Designing a minibinder for acyl carrier protein

The target is a bacterial acyl carrier protein.

Target sequence: MAEETASRLKQIIAEQLSLKPEELKSGATFDELGADSLDRVEIIMKIEEAFDLELDDDKAEKITTINELIEYVDSLKEKK

Starting binder: MEKVRRIRELYLQAPRPSRKLTYFKVLAIMLAKEESKKLPNNPEKQKLIAEKLAEAHEKIASSGKISEIPFEDLEKITREILEEVRNQ

Computed backbone of the complex, before any changes:
């Protein structure tokens, strides 16, 4: 369950940033990966579509690492 | 320009007011980044820009009126703040 979330999220992020999924370490920040502010909102939108979820805009804004984003999405899937 | 056009598209398609506010913040960041290329080595002006943009965002957010504001007005507000600080 959590591993499937991580794999799908990393694929979405890698595609947006034109990186390989293996370049996405869970502790990496979006800044370290070269994501600008537009990239971040595009990624959030794509995650919402892929998982059929609604991410809270304030919480999503405060998330800085891939691992934090995976944990947040996982928590939302469990409530669904 | 292409990034500003993309954020305009996202703003127009935004499903809720909180997402429109997020896109306004992104617009402000993008335009401020362009402006900083014109303000070499002036951290006091860069800080003032950030403060004024945050104030504008908070005023609009607290008004509850974001859904009534055309994207072009948000762009105008942002550019006016940038010009004001540049001319100081």
């Amino acid at each position: 369950m959590a591993e499937e979330t991580a794999s799908r999220l990393k694929q979405i992020i890698a595609e947006q940033l034109s990186l390989k999924p293996e370049e996405l370490k869970s502790g990496a920040t979006f800044d370290e990966l070269g994501a600008d502010s537009l990239d971040r909102v595009e990624i959030i939108m794509k995650i919402e579509e892929a998982f059929d979820l609604e991410l809270d805009d304030d919480k999503a804004e405060k998330i800085t690492t891939i691992n934090e984003l995976i944990e947040y999405v996982d928590s939302l899937k469990e409530k669904k | 320009m292409e990034k500003v056009r993309r954020i305009r598209e996202l703003y127009l398609q935004a499903p809720r007011p909180s997402r429109k506010l997020t896109y306004f913040k992104v617009l402000a960041i993008m335009l401020a980044k362009e402006e900083s290329k014109k303000l070499p080595n002036n951290p006091e002006k860069q800080k003032l820009i950030a403060e004024k943009l945050a104030e504008a965002h908070e005023k609009i957010a607290s008004s509850g009126k974001i859904s009534e504001i055309p994207f072009e007005d948000l762009e105008k507000i942002t550019r006016e703040i940038l010009e004001e600080v540049r001319n100081q």

All structures and binding changes here are predicted by a computational model, not measured.

1. Problem: What happens on changing binder leucine 10 to alanine, arginine 16 to serine and methionine 30 to glutamate? Solution: Computed binding goes down. In the starting design, loop residue Arg16 forms salt bridges with the target's Glu48, Glu54 and Asp57 and hydrogen-bonds to its Leu55 backbone. Leu10, in helix 1, rests on target Met45, and Met30, in helix 2, on target Asp36. The variant cannot be placed reliably, but removing a positive charge and adding a negative one plausibly suits this acidic surface poorly.

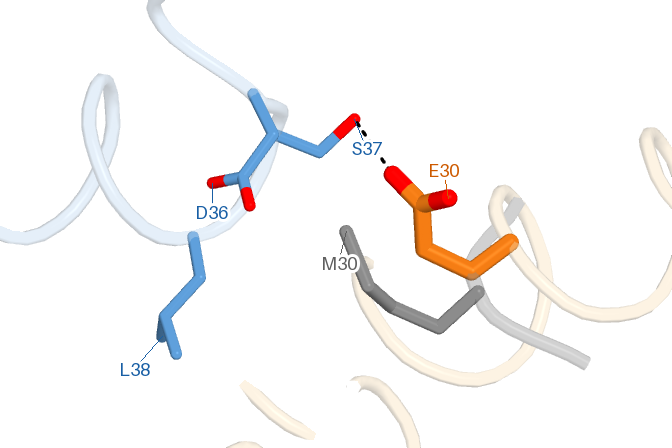
Methionine 30 to glutamate near target Asp36, Ser37 and Leu38, with the old side chain gray, the new one orange and target residues blue. These views use one predicted model apiece and draw its polar contacts as dashes; the text counts only contacts that most of the models share.

2. Problem: How does the binder fare with arginine 16 to threonine, serine 18 to lysine and glutamate 55 to lysine? Solution: It ranks lower, with an uncertain pose. Ser18, early in helix 2, hydrogen-bonds to target Asp57 in the incumbent, while binder Glu55, in helix 3, has no lasting contact. The added lysines do not rescue the design, suggesting that the placement of positive charge matters more than its total.

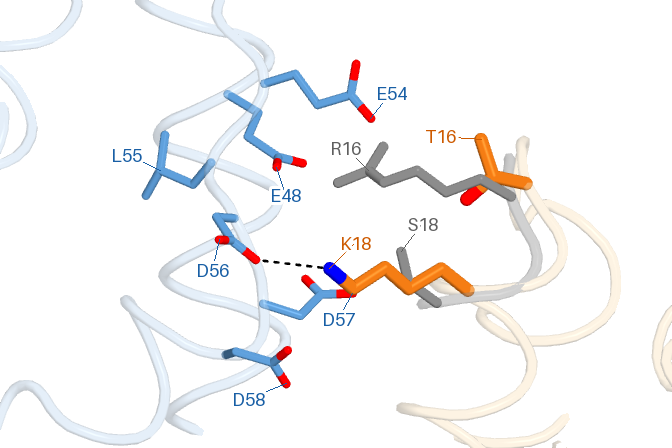
Arginine 16 to threonine and serine 18 to lysine, with target Glu48 and Glu54 through Asp58.

3. Problem: What follows from binder leucine 10 to valine, arginine 16 to asparagine and methionine 30 to glutamine? Solution: The calculation strongly disfavors them and settles on no pose. Asparagine can donate hydrogen bonds but lacks arginine's charge and reach, and valine may fall short of target Met45. Neither can be blamed separately.

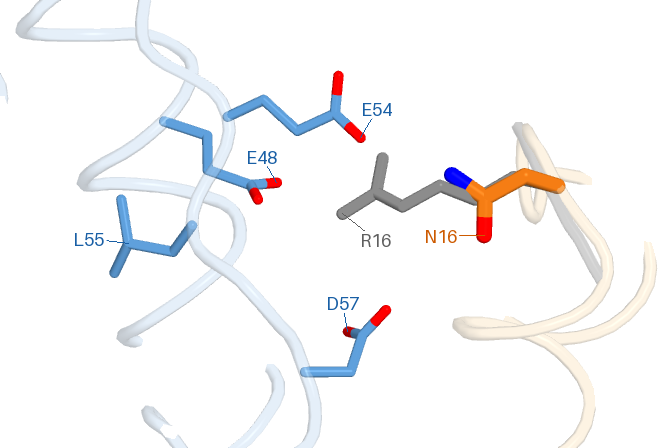
Arginine 16 to asparagine, overlaid on the earlier pose, with target Glu48, Glu54, Leu55 and Asp57.

4. Problem: In binder helix 2, what comes of serine 18 to aspartate, lysine 25 to methionine and valine 26 to glutamine? Solution: Computed binding drops sharply. The incumbent pairs Lys25 with target Glu61 and seats Val26 against target Ser37 and Val41. With no dependable new pose, the reasons are inferred: a salt bridge is forfeited, a nonpolar contact turns polar, and Asp18 may repel target Asp57.

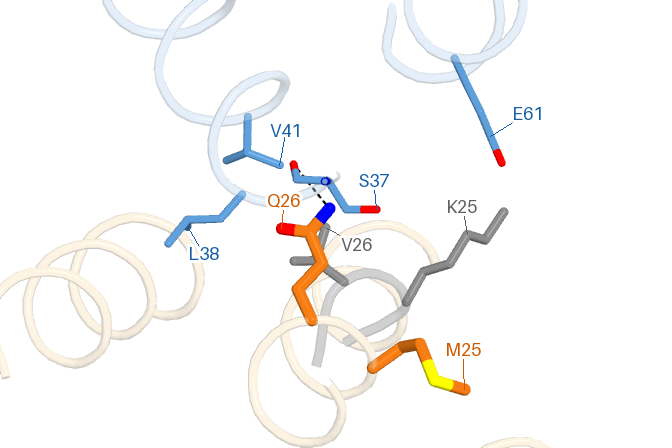
Valine 26 to glutamine and lysine 25 to methionine, with target Ser37, Leu38, Val41 and Glu61.

5. Problem: How do binder arginine 6 to tyrosine, arginine 19 to lysine and isoleucine 29 to asparagine compare with the incumbent? Solution: They rank far lower, and the binding mode is unresolved. Arg6, in helix 1, lies against target Leu38 and pairs with Glu42. In helix 2, Arg19 bridges target Glu48 and Asp57, while Ile29 only grazes target Ser37. Tyrosine gives up a charge, and lysine may span neighboring acids less well than arginine's broad tip.

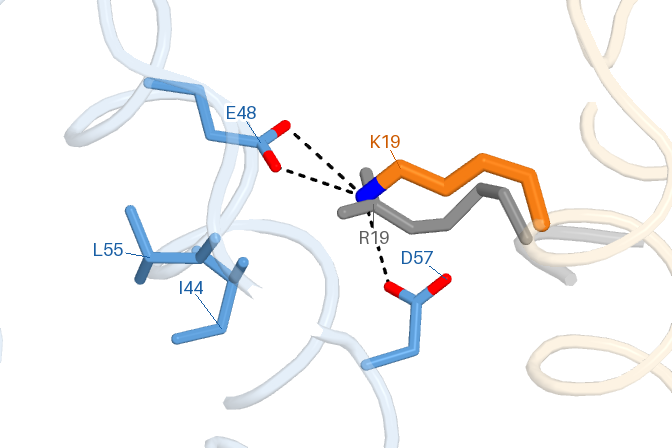
Arginine 19 to lysine, with target Ile44, Glu48, Leu55 and Asp57.

6. Problem: What is the effect of binder proline 15 to lysine, valine 26 to leucine and methionine 30 to glutamate? Solution: The set is predicted to diminish binding, and no clear pose emerges. Loop residue Pro15 has no stable target contact to lose. Leucine may fit less snugly than valine against target Ser37 and Val41, and Glu30 would bring a like charge toward target Asp36.

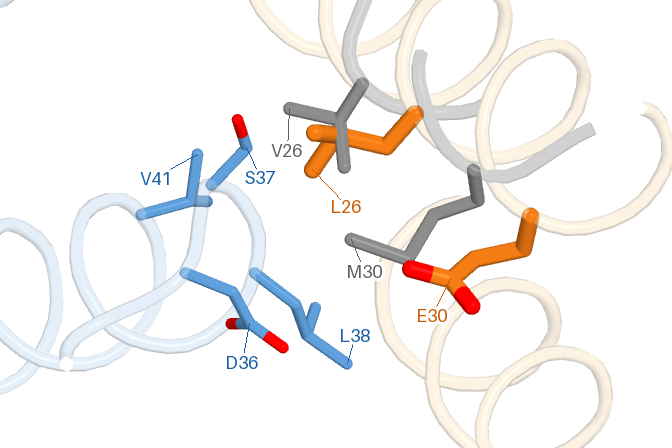
Valine 26 to leucine and methionine 30 to glutamate, with target Asp36, Ser37, Leu38 and Val41.

7. Problem: How does the model judge binder arginine 6 to tryptophan, serine 18 to aspartate and arginine 19 to tryptophan? Solution: They are predicted to be highly deleterious, leaving the pose in doubt. Bulky, neutral tryptophans cannot replace the arginines' salt bridges to target Glu42, Glu48 and Asp57, and the added aspartate probably worsens the charge mismatch.

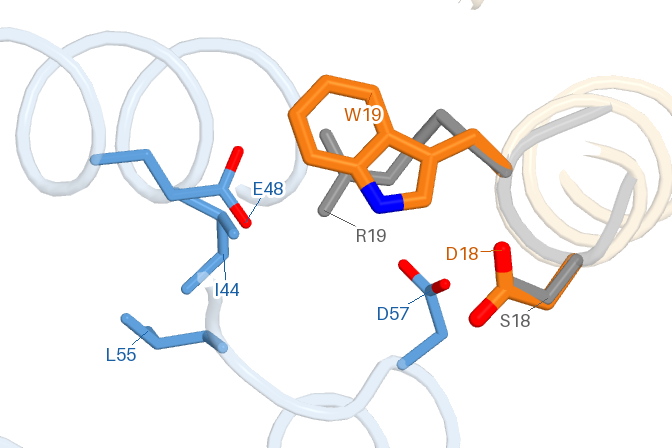
Arginine 19 to tryptophan and serine 18 to aspartate, overlaid on the earlier pose, with target Ile44, Glu48, Leu55 and Asp57.

8. Problem: What results from binder tyrosine 23 to phenylalanine, asparagine 42 to aspartate and glutamate 55 to lysine? Solution: Computed binding goes up, and this variant becomes the incumbent. In helix 2, Tyr23 touches target Val41, whereas Phe23 reaches both Val41 and Met45. Binder Ile7 and Val26 gain contact with target Leu38, and binder Thr22 with Val41. Dropping the hydroxyl may let the ring settle onto this nonpolar patch. The edits at loop position 42 and at position 55 make no persistent contact, though they could contribute indirectly.

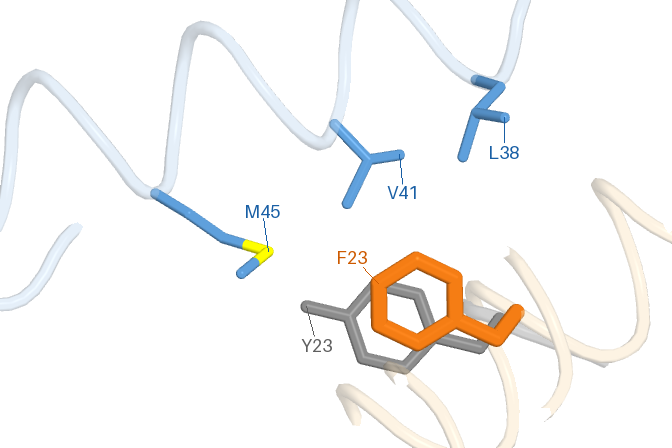
Tyrosine 23 to phenylalanine, with target Leu38, Val41 and Met45.

9. Problem: Where do binder leucine 10 to tryptophan, threonine 22 to tyrosine and lysine 25 to serine leave the design? Solution: It ranks much lower and lacks a trustworthy pose. Leu10 now lies against target Glu42 and Met45, and Thr22, in helix 2, against target Val41. Large rings could crowd these contacts, while serine cannot keep the salt bridge to target Glu61.

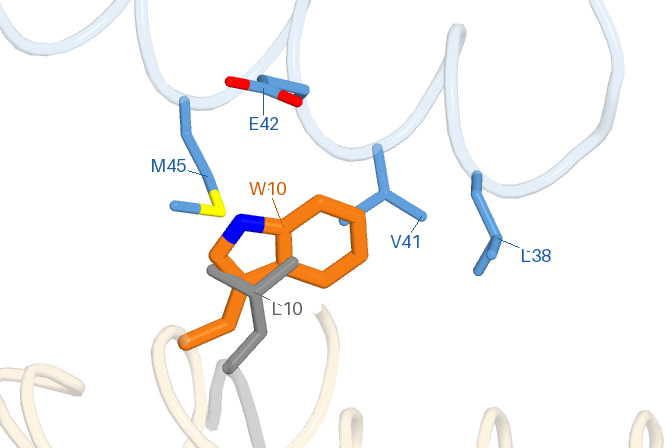
Leucine 10 to tryptophan, with target Leu38, Val41, Glu42 and Met45.

10. Problem: What about binder leucine 10 to alanine, serine 18 to lysine and phenylalanine 23 to leucine? Solution: Together they are predicted to be neutral, so the incumbent stays. Ala10 only brushes target Met45, and Leu23 keeps Val41 but loses Met45. Lys18 trades serine's hydrogen bond for salt bridges to target Asp56 and Asp58. Among other shifts, binder Arg6 gains target Asp39, binder Arg16 loses target Asp57, and binder Thr22 moves from target Val41 to Asp57. New polar contacts seem to offset the thinner packing.

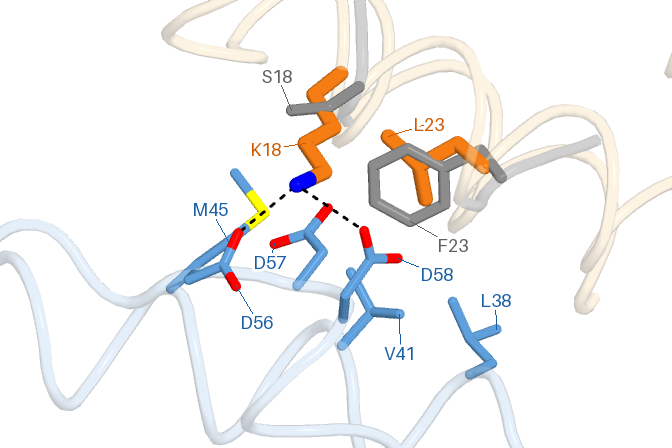
Serine 18 to lysine and phenylalanine 23 to leucine, with target Leu38, Val41, Met45 and Asp56 through Asp58.

11. Problem: What do binder lysine 3 to arginine, leucine 10 to alanine and phenylalanine 23 to glutamine do? Solution: Computed binding falls steeply, with no reliable placement. Lys3, in helix 1, pairs with target Asp36 and leans on Leu38, and arginine retains its charge. Since Ala10 is tolerated in trial 10, polar Gln23 facing target Val41 and Met45 is a reasonable suspect, though Arg3 may share the cost.

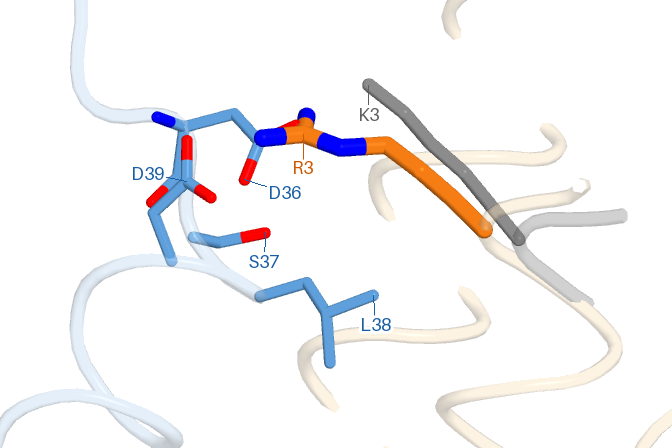
Lysine 3 to arginine, overlaid on the earlier pose, with target Asp36 through Asp39.

12. Problem: How does binder helix 2 respond to serine 18 to asparagine, lysine 25 to alanine and valine 26 to alanine? Solution: The variant is heavily disfavored by the calculation, and its pose is unclear. The alanines remove the charge facing target Glu61 and shrink the side chain against target Ser37 and Leu38. Asparagine may not reproduce serine's bond to target Asp57.

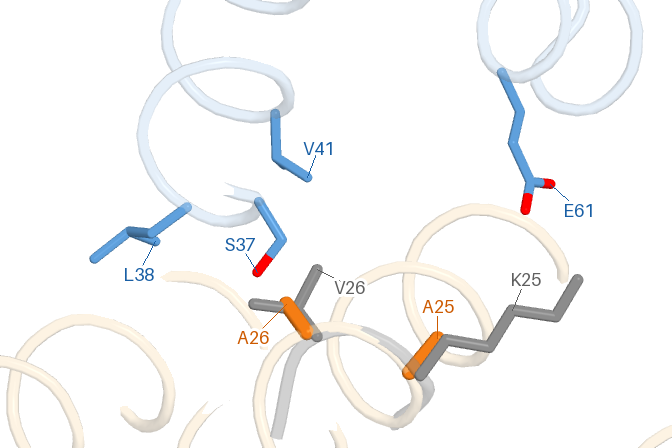
Valine 26 to alanine and lysine 25 to alanine, with target Ser37, Leu38, Val41 and Glu61.

13. Problem: What is the outcome of binder arginine 6 to leucine, arginine 16 to tyrosine and phenylalanine 23 to leucine? Solution: These edits are predicted to diminish binding greatly, and the model cannot position the binder with assurance. Leu23 also appears in the neutral trial 10, which points toward the lost arginines. Leucine and tyrosine offer packing but no charge for target Glu42, Glu48, Glu54 or Asp57.

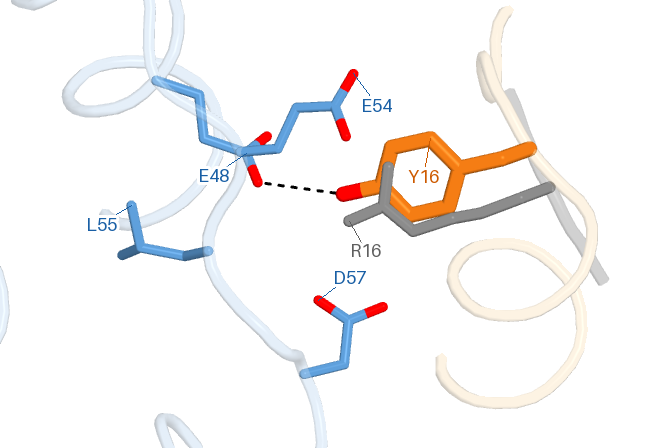
Arginine 16 to tyrosine, with target Glu48, Glu54, Leu55 and Asp57.

14. Problem: What happens with binder leucine 12 to glutamate, proline 15 to glutamate and methionine 30 to histidine? Solution: They are predicted to boost binding, and all pass into the new incumbent. Position 12, in helix 1, and position 15 have no lasting target contact before or after. His30 gives up methionine's packing on target Asp36 and Leu38. The contacts do not explain the gain, but they suggest that Met30 is dispensable.

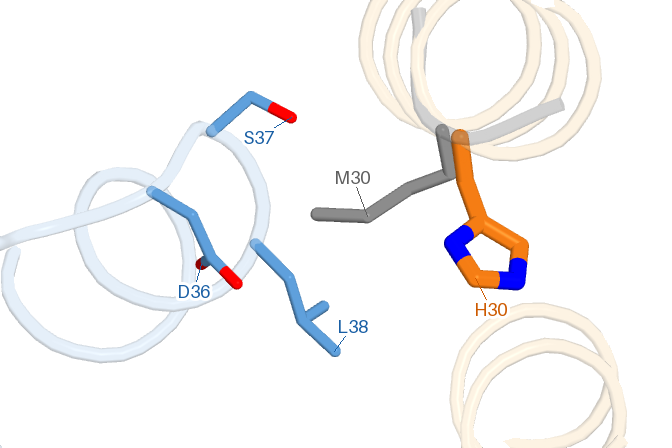
Methionine 30 to histidine, with target Asp36, Ser37 and Leu38.

15. Problem: How do binder lysine 3 to arginine, arginine 16 to glutamate and lysine 25 to arginine fare? Solution: They rank far below the incumbent, without a credible pose. The new arginines preserve the charges facing target Asp36 and Glu61. Glu16, however, reverses the charge beside target Glu48, Glu54 and Asp57, making repulsion the likeliest cause.

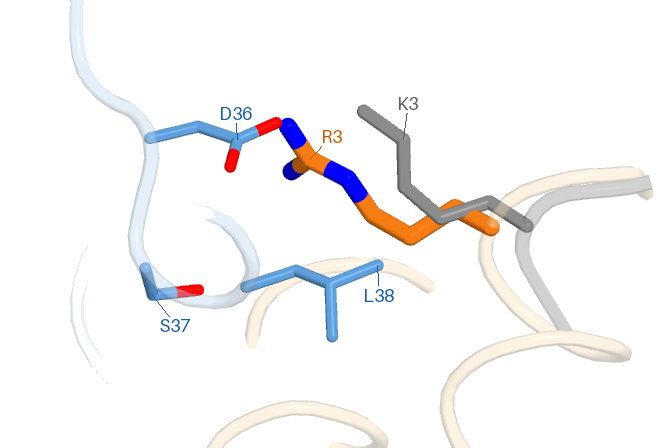
Lysine 3 to arginine, overlaid on the earlier pose, with target Asp36, Ser37 and Leu38.

16. Problem: What comes of glutamate 44 to serine and lysine 47 to phenylalanine in binder helix 3, with leucine 82 to valine in helix 4? Solution: Computed binding goes down. None of these positions holds a contact with the target in either design, so the interface offers no explanation. An effect on the binder's own fold is possible.

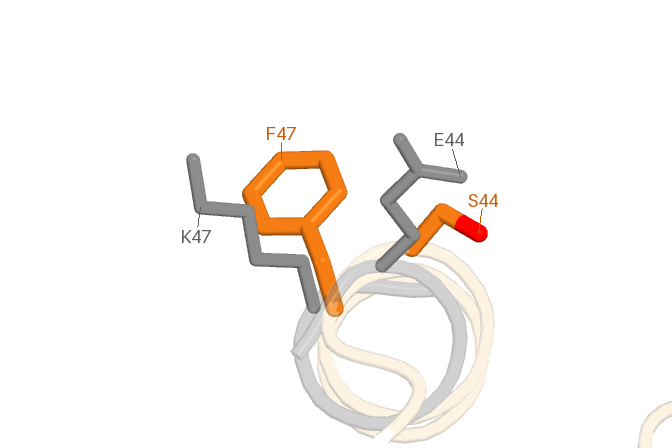
Glutamate 44 to serine and lysine 47 to phenylalanine, with no target residue near enough to draw.

17. Problem: What is predicted for binder arginine 16 to lysine, valine 26 to lysine and isoleucine 29 to threonine? Solution: The calculation strongly disfavors the set and finds no convincing pose. Lys16 stays positive but may not match arginine's spread of hydrogen bonds, while Lys26 would put a long, charged side chain against target Ser37 and Leu38. Ile29 has only its marginal contact with target Ser37 to lose.

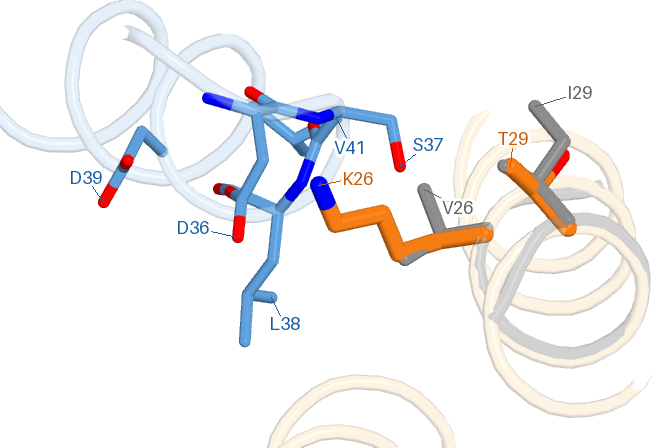
Valine 26 to lysine and isoleucine 29 to threonine, overlaid on the earlier pose, with target Asp36 through Asp39 and Val41.

The best design is the incumbent from trial 14, which also carries the edits of trial 8. It ranks far higher than the start, and its interface is predicted with confidence.

Final binder: MEKVRRIRELYEQAERPSRKLTFFKVLAIHLAKEESKKLPNDPEKQKLIAEKLAKAHEKIASSGKISEIPFEDLEKITREILEEVRNQ

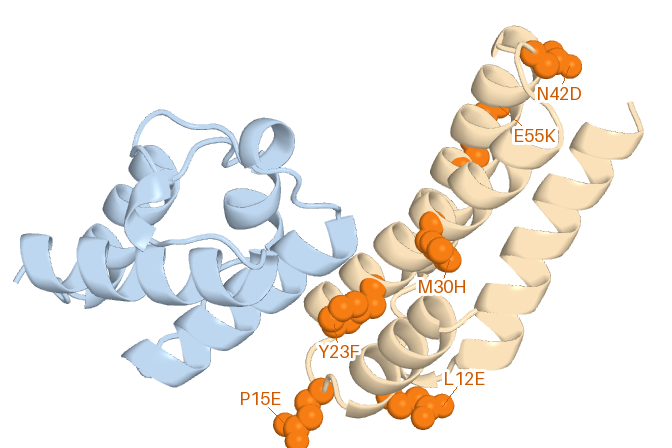
The final complex, with the target pale blue, the binder pale orange and side chains that differ from the start as orange spheres.

Against this target, the predictions favor well-placed positive charges around a nonpolar center. Binder Arg16 and Arg19 serve the target's acidic cluster of Glu48, Glu54 and Asp57, while binder Lys3, Arg6 and Lys25 pair with target Asp36, Glu42 and Glu61, respectively. Binder position 18 suits serine, with lysine tolerated in one combination. Target Leu38, Val41 and Met45 are covered by binder Ile7, Leu10, Thr22, Phe23 and Val26, where a nonpolar ring at 23 and a compact branched side chain at 26 appear to fit.

The predictions disfavor designs that replace the interface arginines, put acids beside the target's acids, or bring extra bulk or polarity to the nonpolar patch. Because every trial combines edits, these preferences are inferred from patterns rather than established for single residues.